A lone tyrosine stands among the arginines of a helix on the CRP-like cAMP-binding protein from Alphaproteobacteria. That helix and its surroundings form the site for a 74-residue helical minibinder. All structures and outcomes here come from computer predictions of the interface, and none has been checked by experiment.

Target sequence: MIDGSNLLEALRPDDRALIAPNLTACDYKAGQVLQEPGDRVEHCFFPRHGAVGSFTVPLDCGVSVETVMIGREGALGGIVSHGDAPAYARASVMHEGTFLRISLPDLERAKEQSISIRYLFSRYADCLMAQVFQSIACNAIHTIEQRAAKWLCAAVERTGRNSITMTQEQLASMMGIGRSYASRVIQRLKRDGLLETRRGGLEVLDAERLGGRACTCNQHVRQHFQTVLAGVYPQT

Starting binder: PEYLTIEEFLELMFYGDIGESDDWDEYDEAIDKEIKEQMALAKENGDEENLEVLKMLANGEDVEEIYRKYVIER

Here is the predicted structure of the unmutated complex.
């Protein structure tokens, strides 16, 4: 049941036994909303390989901006909370796939029974905070093209596919811009031979070269994950 | 087609929606068509400044840098 979630696979066998019986495999399509701002948080979702969720924050001006993408390395929902705080951001499915869902009461029970579960999830929360810090800096300083290239490279890495389902509206929403500029960014990358347009999406032709157009923010976050989470369990 | 000031057109490019298609290529074609229409109107009006900016857009120059120069810093 837990295969394809790096976070759940990092649990030792006794800890997996506390969580795995309470997981439900849910297949979600891109665009499906998992929680809205202000909702009572009732579930935690662990993306399996290929599935990606995201957090967006709607602003008073009507713009929604992508803040954090969550793949198989992490979780969406109350990973460290005790369940009473309302959801702050919208959580939705960015790339379709299987999410392993657990109720917060069941997750809290597992955390109460095992300090090593709490330890792992607390270290993940530290990594998530670093990801949020990096995203804030990136969104304030880096160009739209850098951020779009970063997002596309991350999508390839997380899904394992060069074919990406994405619309102009989705990219525009993630970047906080209009559809016209989102289209122009993709057009430039296409003219440079880095991607092609396809019905219903995009095809990345050279992820390495596309990475050269991206900022290095994801590299910094990945290095932090490796440093913090590599020390949780014995190396195999 | 409505003739726009360069500020109005750049706002439309940066924050707005020119086309309606969900297809990437059809949407981009709608943008190119609108740029060409604005260029024709700029020529008719003798508006050399607008024509130069529209040529930058037609050549695929960075919308973000053009917007900064001609809307924010102007």
């Amino acid at each position: 049941m837990i295969d394809g979630s790096n976070l759940l696979e990092a649990l030792r066998p006794d800890d997996r036994a506390l969580i795995a019986p309470n997981l439900t495999a849910c297949d979600y399509k891109a665009g499906q909303v998992l929680q809205e701002p202000g909702d009572r948080v009732e579930h935690c979702f662990f993306p399996r390989h290929g599935a990606v969720g995201s957090f967006t924050v709607p602003l008073d001006c009507g713009v929604s901006v992508e803040t954090v993408m969550i793949g198989r390395e992490g979780a969406l929902g109350g990973i460290v909370s005790h369940g009473d705080a309302p959801a702050y951001a919208r959580a939705s499915v960015m790339h379709e796939g299987t999410f392993l869902r657990i109720s917060l009461p069941d997750l809290e029970r597992a955390k109460e029974q095992s300090i090593s579960i709490r330890y792992l999830f607390s270290r993940y929360a530290d990594c998530l905070m670093a990801q949020v810090f990096q995203s804030i800096a990136c969104n304030a300083i880096h160009t739209i093209e850098q951020r779009a290239a970063k997002w596309l490279c991350a999508a390839v890495e997380r899904t394992g596919r060069n074919s990406i389902t994405m619309t102009q509206e989705q990219l525009a929403s993630m970047m906080g811009i209009g559809r016209s500029y989102a289209s122009r960014v993709i057009q430039r990358l296409k003219r440079d031979g880095l991607l092609e347009t396809r019905r219903g999406g995009l095809e990345v032709l050279d992820a390495e070269r596309l990475g050269g157009r991206a900022c290095t923010c994801n590299q910094h976050v990945r290095q932090h994950f490796q440093t913090v989470l590599a020390g949780v369990y014995p190396q195999t | 087609p409505e003739y726009l000031t360069i500020e109005e057109f750049l706002e439309l490019m940066f924050y707005g929606d020119i086309g309606e298609s969900d297809d990437w290529d059809e949407y981009d074609e709608a943008i190119d068509k609108e740029i060409k229409e604005q260029m024709a109107l700029a020529k008719e009006n003798g508006d050399e400044e607008n024509l130069e900016v529209l040529k930058m857009l037609a050549n695929g120059e960075d919308v973000e840098e053009i917007y900064r120069k001609y809307v924010i810093e102007r």

The tyrosine is the target's Tyr181, and the binder's Met13, Phe14, Val63 and Glu64 gather around it. A binder loop runs past target Arg179 and Ser180, leading into the binder's second helix. Each round makes one edit to the current lead, the best design up to that point.

## Round 1: Tyr27Phe

Tyr27, in the binder's second helix, rests against target Arg179, Ser180 and Ser183. What happens when it loses its hydroxyl?

Prediction: The edit is computed to be favorable, and Tyr27Phe joins the current lead. The ring keeps its neighbors and adds target Gln168, while binder Asp28 gains a hydrogen bond to target Ser183. The hydroxyl had no evident partner, so the ring may settle better without it.

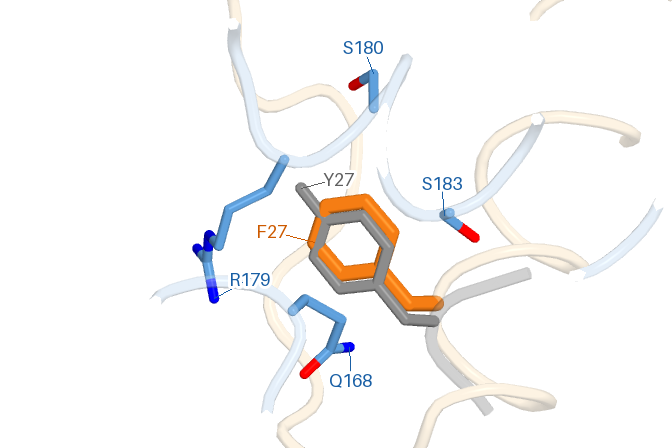
Tyr27Phe, with the old side chain in gray, the new one in orange, and target Gln168, Arg179, Ser180 and Ser183 in blue. These views use one predicted model apiece and draw its polar contacts as dashes; only those that persist from model to model count as bonds in the text.

## Round 2: Ile31Met

One turn along, binder Ile31 lies against target Ser180 and Arg184. How does a longer, unbranched methionine fare?

Prediction: Binding is predicted to weaken sharply. Methionine touches the same residues, but binder Asp28 loses its salt bridge to target Arg184. The stiffer isoleucine may help hold that arginine in place.

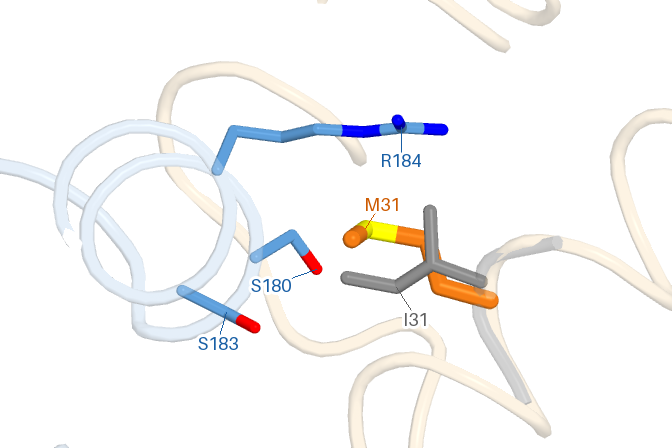
Ile31Met beside target Ser180, Ser183 and Arg184.

## Round 3: Asp22Val

Asp22, in the binder's loop, only grazes target Gln168. What does a nonpolar valine do here?

Prediction: The swap is computed to be unfavorable. Valine makes the same faint contact, so the interface offers no clear explanation.

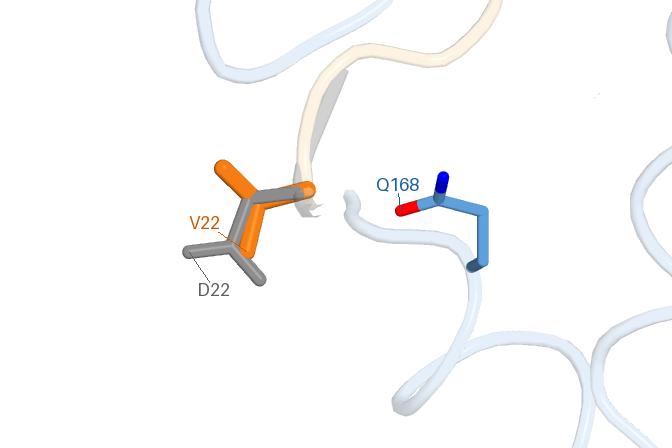
Asp22Val near target Gln168.

## Round 4: Gly16Glu

Binder Gly16 hydrogen-bonds through its backbone to target Arg179 and Ser180. What follows from giving it an acidic side chain?

Prediction: Gly16Glu is predicted to weaken binding greatly. A bond to target Ser180 survives, but the backbone-to-backbone pairing goes, as do binder Phe14's contact with target Ile177 and binder Asp62's bond to target Tyr181. Glycine probably permits a close approach or backbone shape that glutamate cannot match.

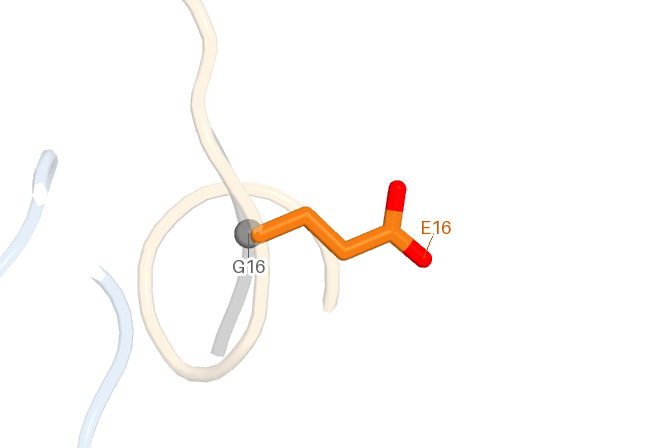
A close view of Gly16Glu in the binder.

## Round 5: Phe27Asp

The ring of binder Phe27 sits against target Gln168, Arg179, Ser180 and Ser183. How does aspartate compare among these polar neighbors?

Prediction: It is computed to be unfavorable. Aspartate forms a salt bridge with target Arg179 and a hydrogen bond with Gln168, and new backbone bonds appear nearby. However, the ring's packing disappears, binder Asp17 loses its own bridge to that arginine, and binder Asp28 lets go of target Ser183. Covering this patch seems to matter more than adding a competing charge.

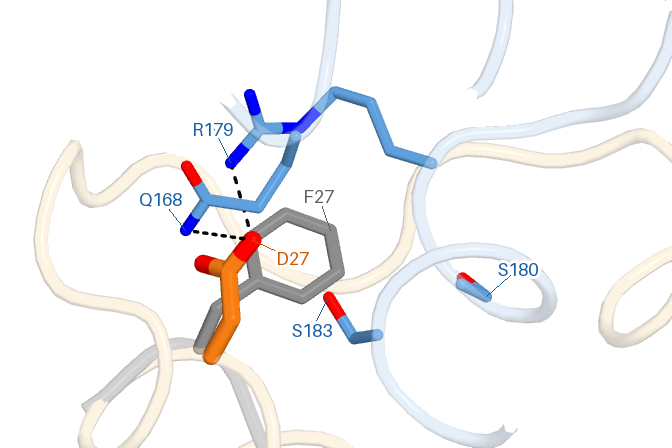
Phe27Asp among target Gln168, Arg179, Ser180 and Ser183.

## Round 6: Asp25Tyr

Binder Asp25 forms a salt bridge with target Lys190 and hydrogen bonds with target Gln187 and Thr197. What if tyrosine takes its place?

Prediction: The computed effect is strongly unfavorable. The tyrosine cannot be placed reliably, so its contacts are unknown. Lost charge and added bulk are both plausible causes.

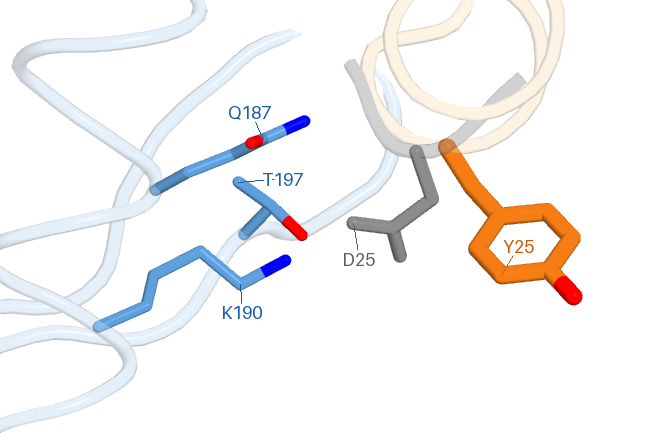
Asp25Tyr with target Gln187, Lys190 and Thr197.

## Round 7: Asp17Trp

Binder Asp17 lies along target Arg179, pairing with its charge and hydrogen-bonding to its backbone. How does tryptophan, which can stack on arginine, compare?

Prediction: Tryptophan is predicted to weaken binding by a wide margin. Its modelled position is too uncertain to interpret, though an indole could supply neither aspartate's charge nor its acceptor oxygens.

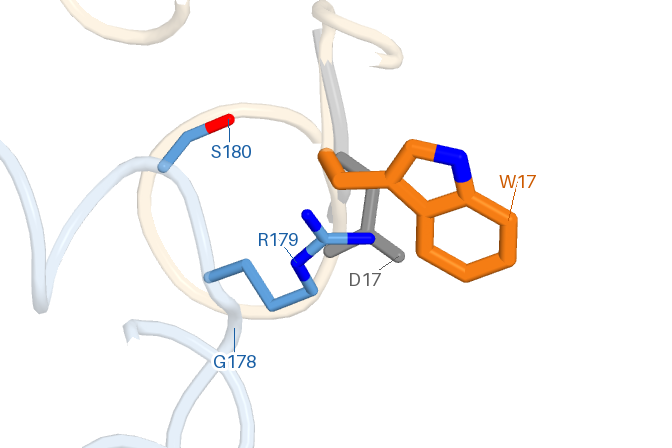
Asp17Trp alongside target Gly178, Arg179 and Ser180.

## Round 8: Trp24Leu

Binder Trp24 nestles among target Thr167, Gln168, Leu171, Ser183, Ile186, Thr197 and Leu202, and hydrogen-bonds to the backbone of target Met166. Does leucine suit this partly hydrophobic pocket?

Prediction: Trp24Leu is computed to be highly unfavorable. Leucine reaches only target Gln168, Thr197 and Leu202 and makes no bond to Met166. Farther off, binder Glu64 loses a hydrogen bond to target Tyr181. The smaller side chain likely leaves the pocket underfilled.

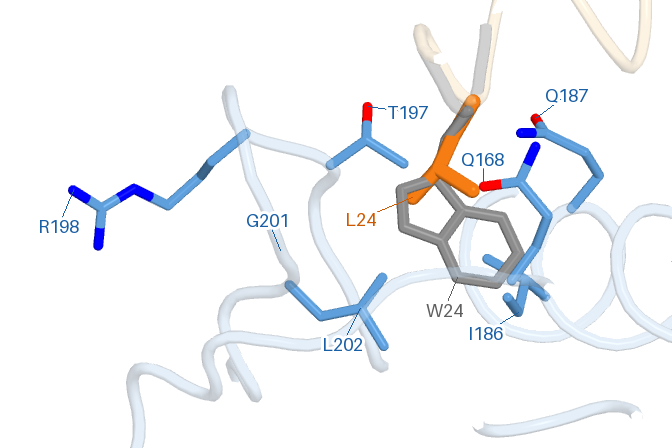
Trp24Leu surrounded by target residues including Gln168, Ile186, Thr197 and Leu202.

## Round 9: Asp25Gln

Binder Asp25 links target Gln187, Lys190 and Thr197. Can glutamine, polar but neutral and longer, do that job?

Prediction: Predicted binding weakens steeply. Glutamine merely brushes target Thr197, with the salt bridge and hydrogen bonds gone. Polarity alone appears insufficient at this spot.

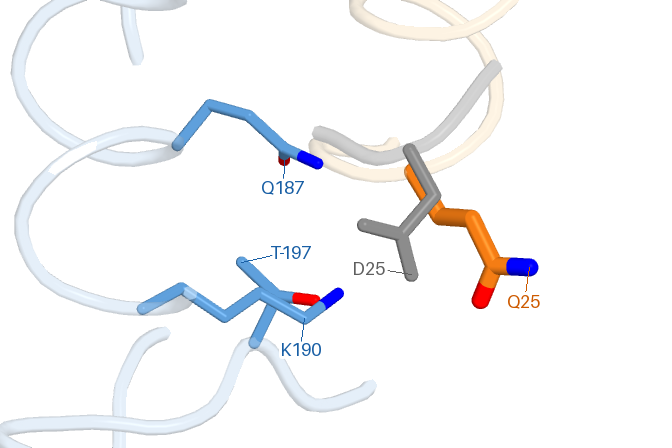
Asp25Gln facing target Gln187, Lys190 and Thr197.

## Round 10: Asp25Asn

Asparagine has nearly the shape of binder Asp25, without the charge. How does it get on with the same target partners, Gln187, Lys190 and Thr197?

Prediction: This edit is computed to be unfavorable, though less so than glutamine or tyrosine. Asparagine hydrogen-bonds to target Lys190 and Thr197 but lacks the salt bridge and the link to Gln187. Together, the variants suggest that short reach and negative charge both contribute.

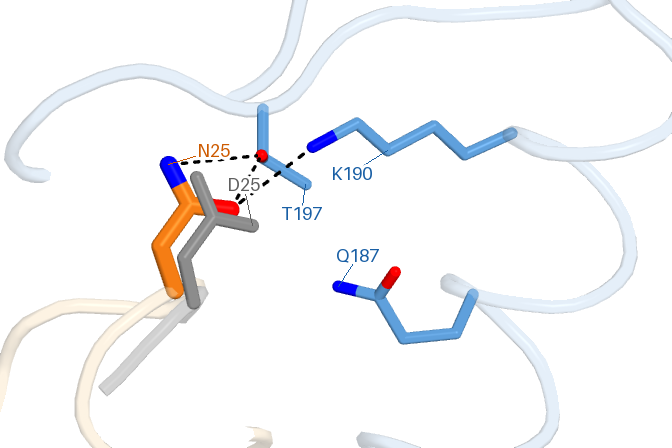
Asp25Asn next to target Gln187, Lys190 and Thr197.

## Round 11: Asp28Glu

Binder Asp28 meets the target through a hydrogen bond to Ser183, a salt bridge to Arg184 and contact with Gln187. What does an extra methylene do?

Prediction: The edit is computed to be roughly neutral, and the current lead keeps aspartate. Glutamate holds the same partners, which may explain the tolerance, although binder Asp25 loses its bond to target Gln187 and binder Asp32 its bridge to target Arg184.

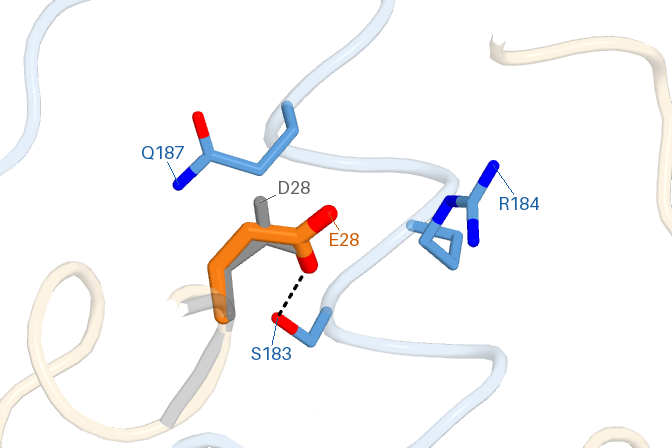
Asp28Glu with target Ser183, Arg184 and Gln187.

## Round 12: Asp32Gln

Binder Asp32 also forms a salt bridge with target Arg184. What is the effect of a neutral glutamine?

Prediction: Asp32Gln is predicted to weaken binding. Glutamine hardly reaches the arginine, and binder Asp28 and Ile31 lose their hold on it too, despite new backbone bonds from binder Trp24 and Glu61. The aspartate may help orient Arg184 for its neighbors.

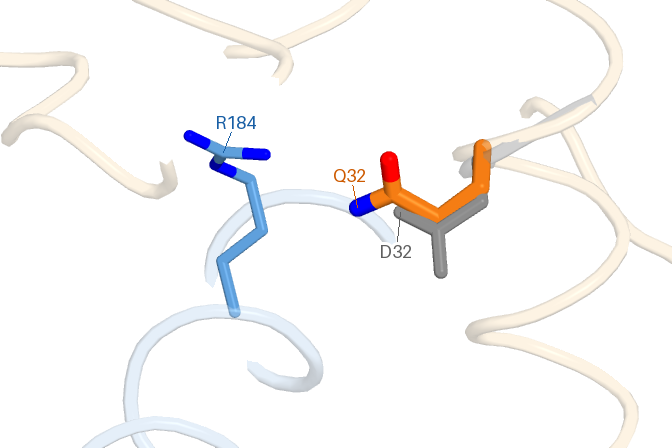
Asp32Gln opposite target Arg184.

## Round 13: Asp22Tyr

Binder Asp22 has only a glancing contact with target Gln168. What changes with the longer reach of tyrosine?

Prediction: The result is computed to be very unfavorable. Tyrosine just skims target Gln168 and Arg179, which does not account for so large a drop. Since valine also fares poorly, aspartate might be supporting the loop's own shape.

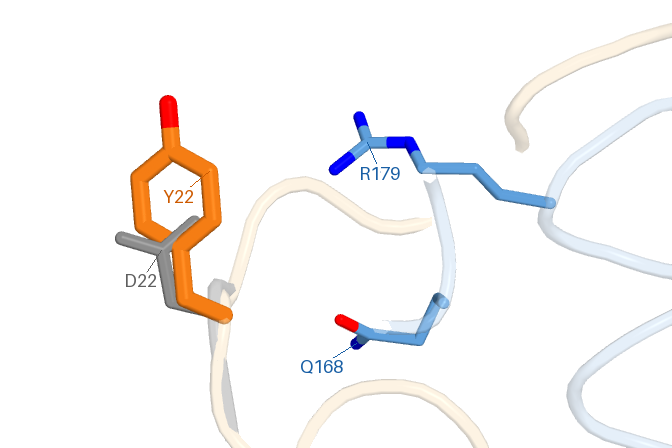
Asp22Tyr near target Gln168 and Arg179.

## Round 14: Asp17Glu

Binder Asp17 engages both the side chain and the backbone of target Arg179. How does the same charge behave on a longer arm?

Prediction: A large weakening of binding is predicted. Glutamate keeps the salt bridge and packing but misses the arginine's backbone. Binder Ile18 also stops resting on target Ser180, while binder Ser21 gains a backbone bond to the arginine. Aspartate's exact length seems important here, beyond its charge.

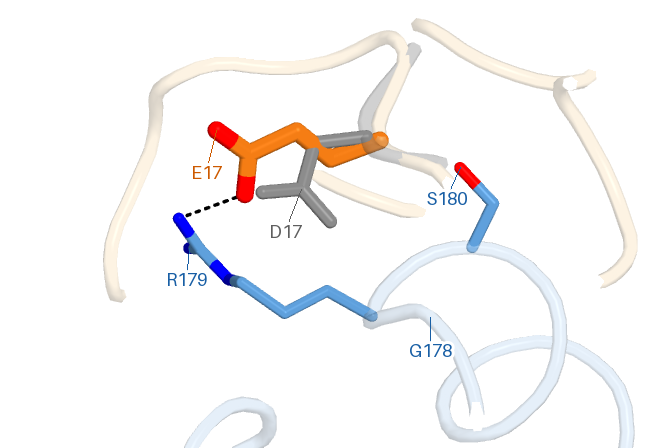
Asp17Glu beside target Gly178, Arg179 and Ser180.

## Round 15: Trp24His

Binder Trp24 fills the pocket lined by target Leu171, Ile186 and Leu202 while bonding to the backbone of target Met166. Can histidine, which also has a ring NH, stand in?

Prediction: Histidine is computed to be unfavorable, though milder than leucine. It keeps the bond to target Met166 but loses touch with Leu171, Ser183 and Ile186, and binder Asp28 and Glu64 shed hydrogen bonds. The pocket apparently rewards both a donor and a large ring.

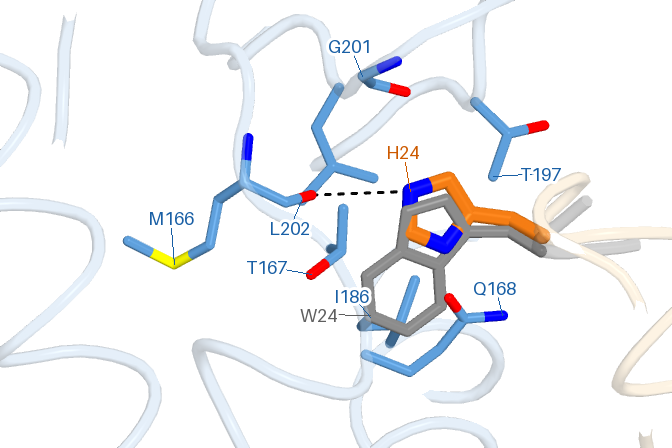
Trp24His amid target residues including Met166, Gln168, Ile186, Thr197 and Leu202.

## Round 16: Ser21His

Ser21, in the binder's loop, hydrogen-bonds through its backbone to target Gln168. What comes of putting histidine there?

Prediction: The edit is predicted to weaken binding markedly. The backbone bond gives way to a faint contact, and binder Asp28 loses its bond to target Ser183. The bulkier side chain may shift the loop.

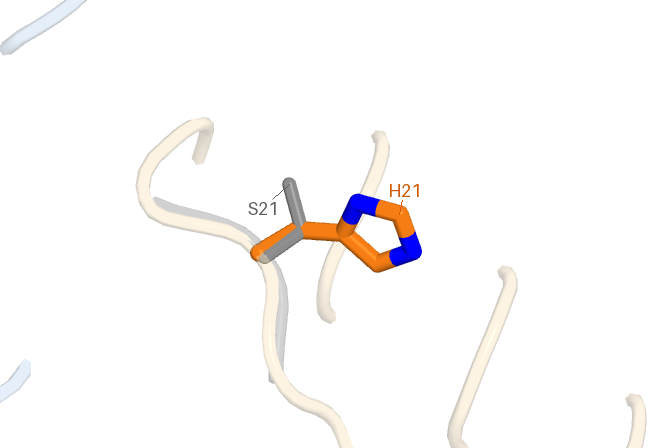
A close view of Ser21His in the binder.

## Round 17: Glu64Asp

Glu64, in the binder's fourth helix, touches target Thr143, Ile144 and Tyr181, hydrogen-bonding to that tyrosine and to the isoleucine's backbone. What does shortening the acid do?

Prediction: Glu64Asp is predicted to strengthen binding and enters the current lead. Aspartate hydrogen-bonds to target Thr143, Tyr181 and the backbone of Glu145. Binder Met13, Val63 and Tyr67 gain contacts with target Ser180, Val185 and Tyr181, respectively. A snugger fit may outweigh the nearby negative charge of target Glu145 and the loss of links from binder Phe14 to target Ile177 and from binder Asp62 to target Tyr181.

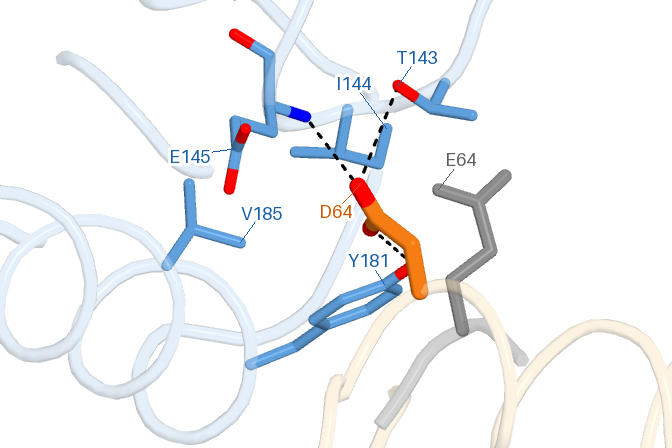
Glu64Asp with target Thr143, Ile144, Glu145, Tyr181 and Val185.

## The resulting design

The best design overall is Tyr27Phe/Glu64Asp. It is computed to be far more favorable than the start, and its interface is predicted with confidence.

Final binder: PEYLTIEEFLELMFYGDIGESDDWDEFDEAIDKEIKEQMALAKENGDEENLEVLKMLANGEDVDEIYRKYVIER

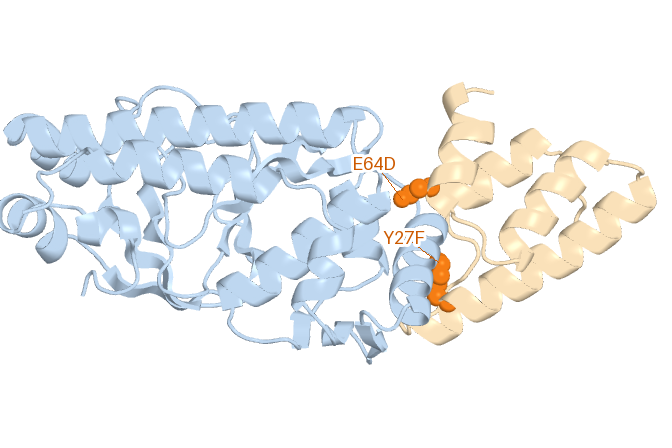
The whole final complex, with the target in pale blue, the binder in pale orange, and the side chains from Tyr27Phe/Glu64Asp as orange spheres.

## What this target wants

The predictions favor nonpolar side chains along the binder's second helix: tryptophan at 24 to fill the pocket and bond to target Met166, phenylalanine at 27 over target Arg179 and Ser180, and isoleucine at 31 against target Arg184.

Around these, they favor short acids. Binder Asp17 pairs with target Arg179, binder Asp25 with target Lys190, and binder Asp28 and Asp32 with target Arg184, while binder Asp64 bonds to target Thr143 and Tyr181. Glutamate is tolerated at 28, but aspartate is preferred at 17 and 64.

In the binder's loop, the predictions favor keeping Gly16 and Ser21, whose backbones meet the target, and Asp22, despite its scant contact. They argue against adding bulk to that loop, shrinking Trp24, neutralizing Asp25 or Asp32, or trading the ring at 27 for another negative charge.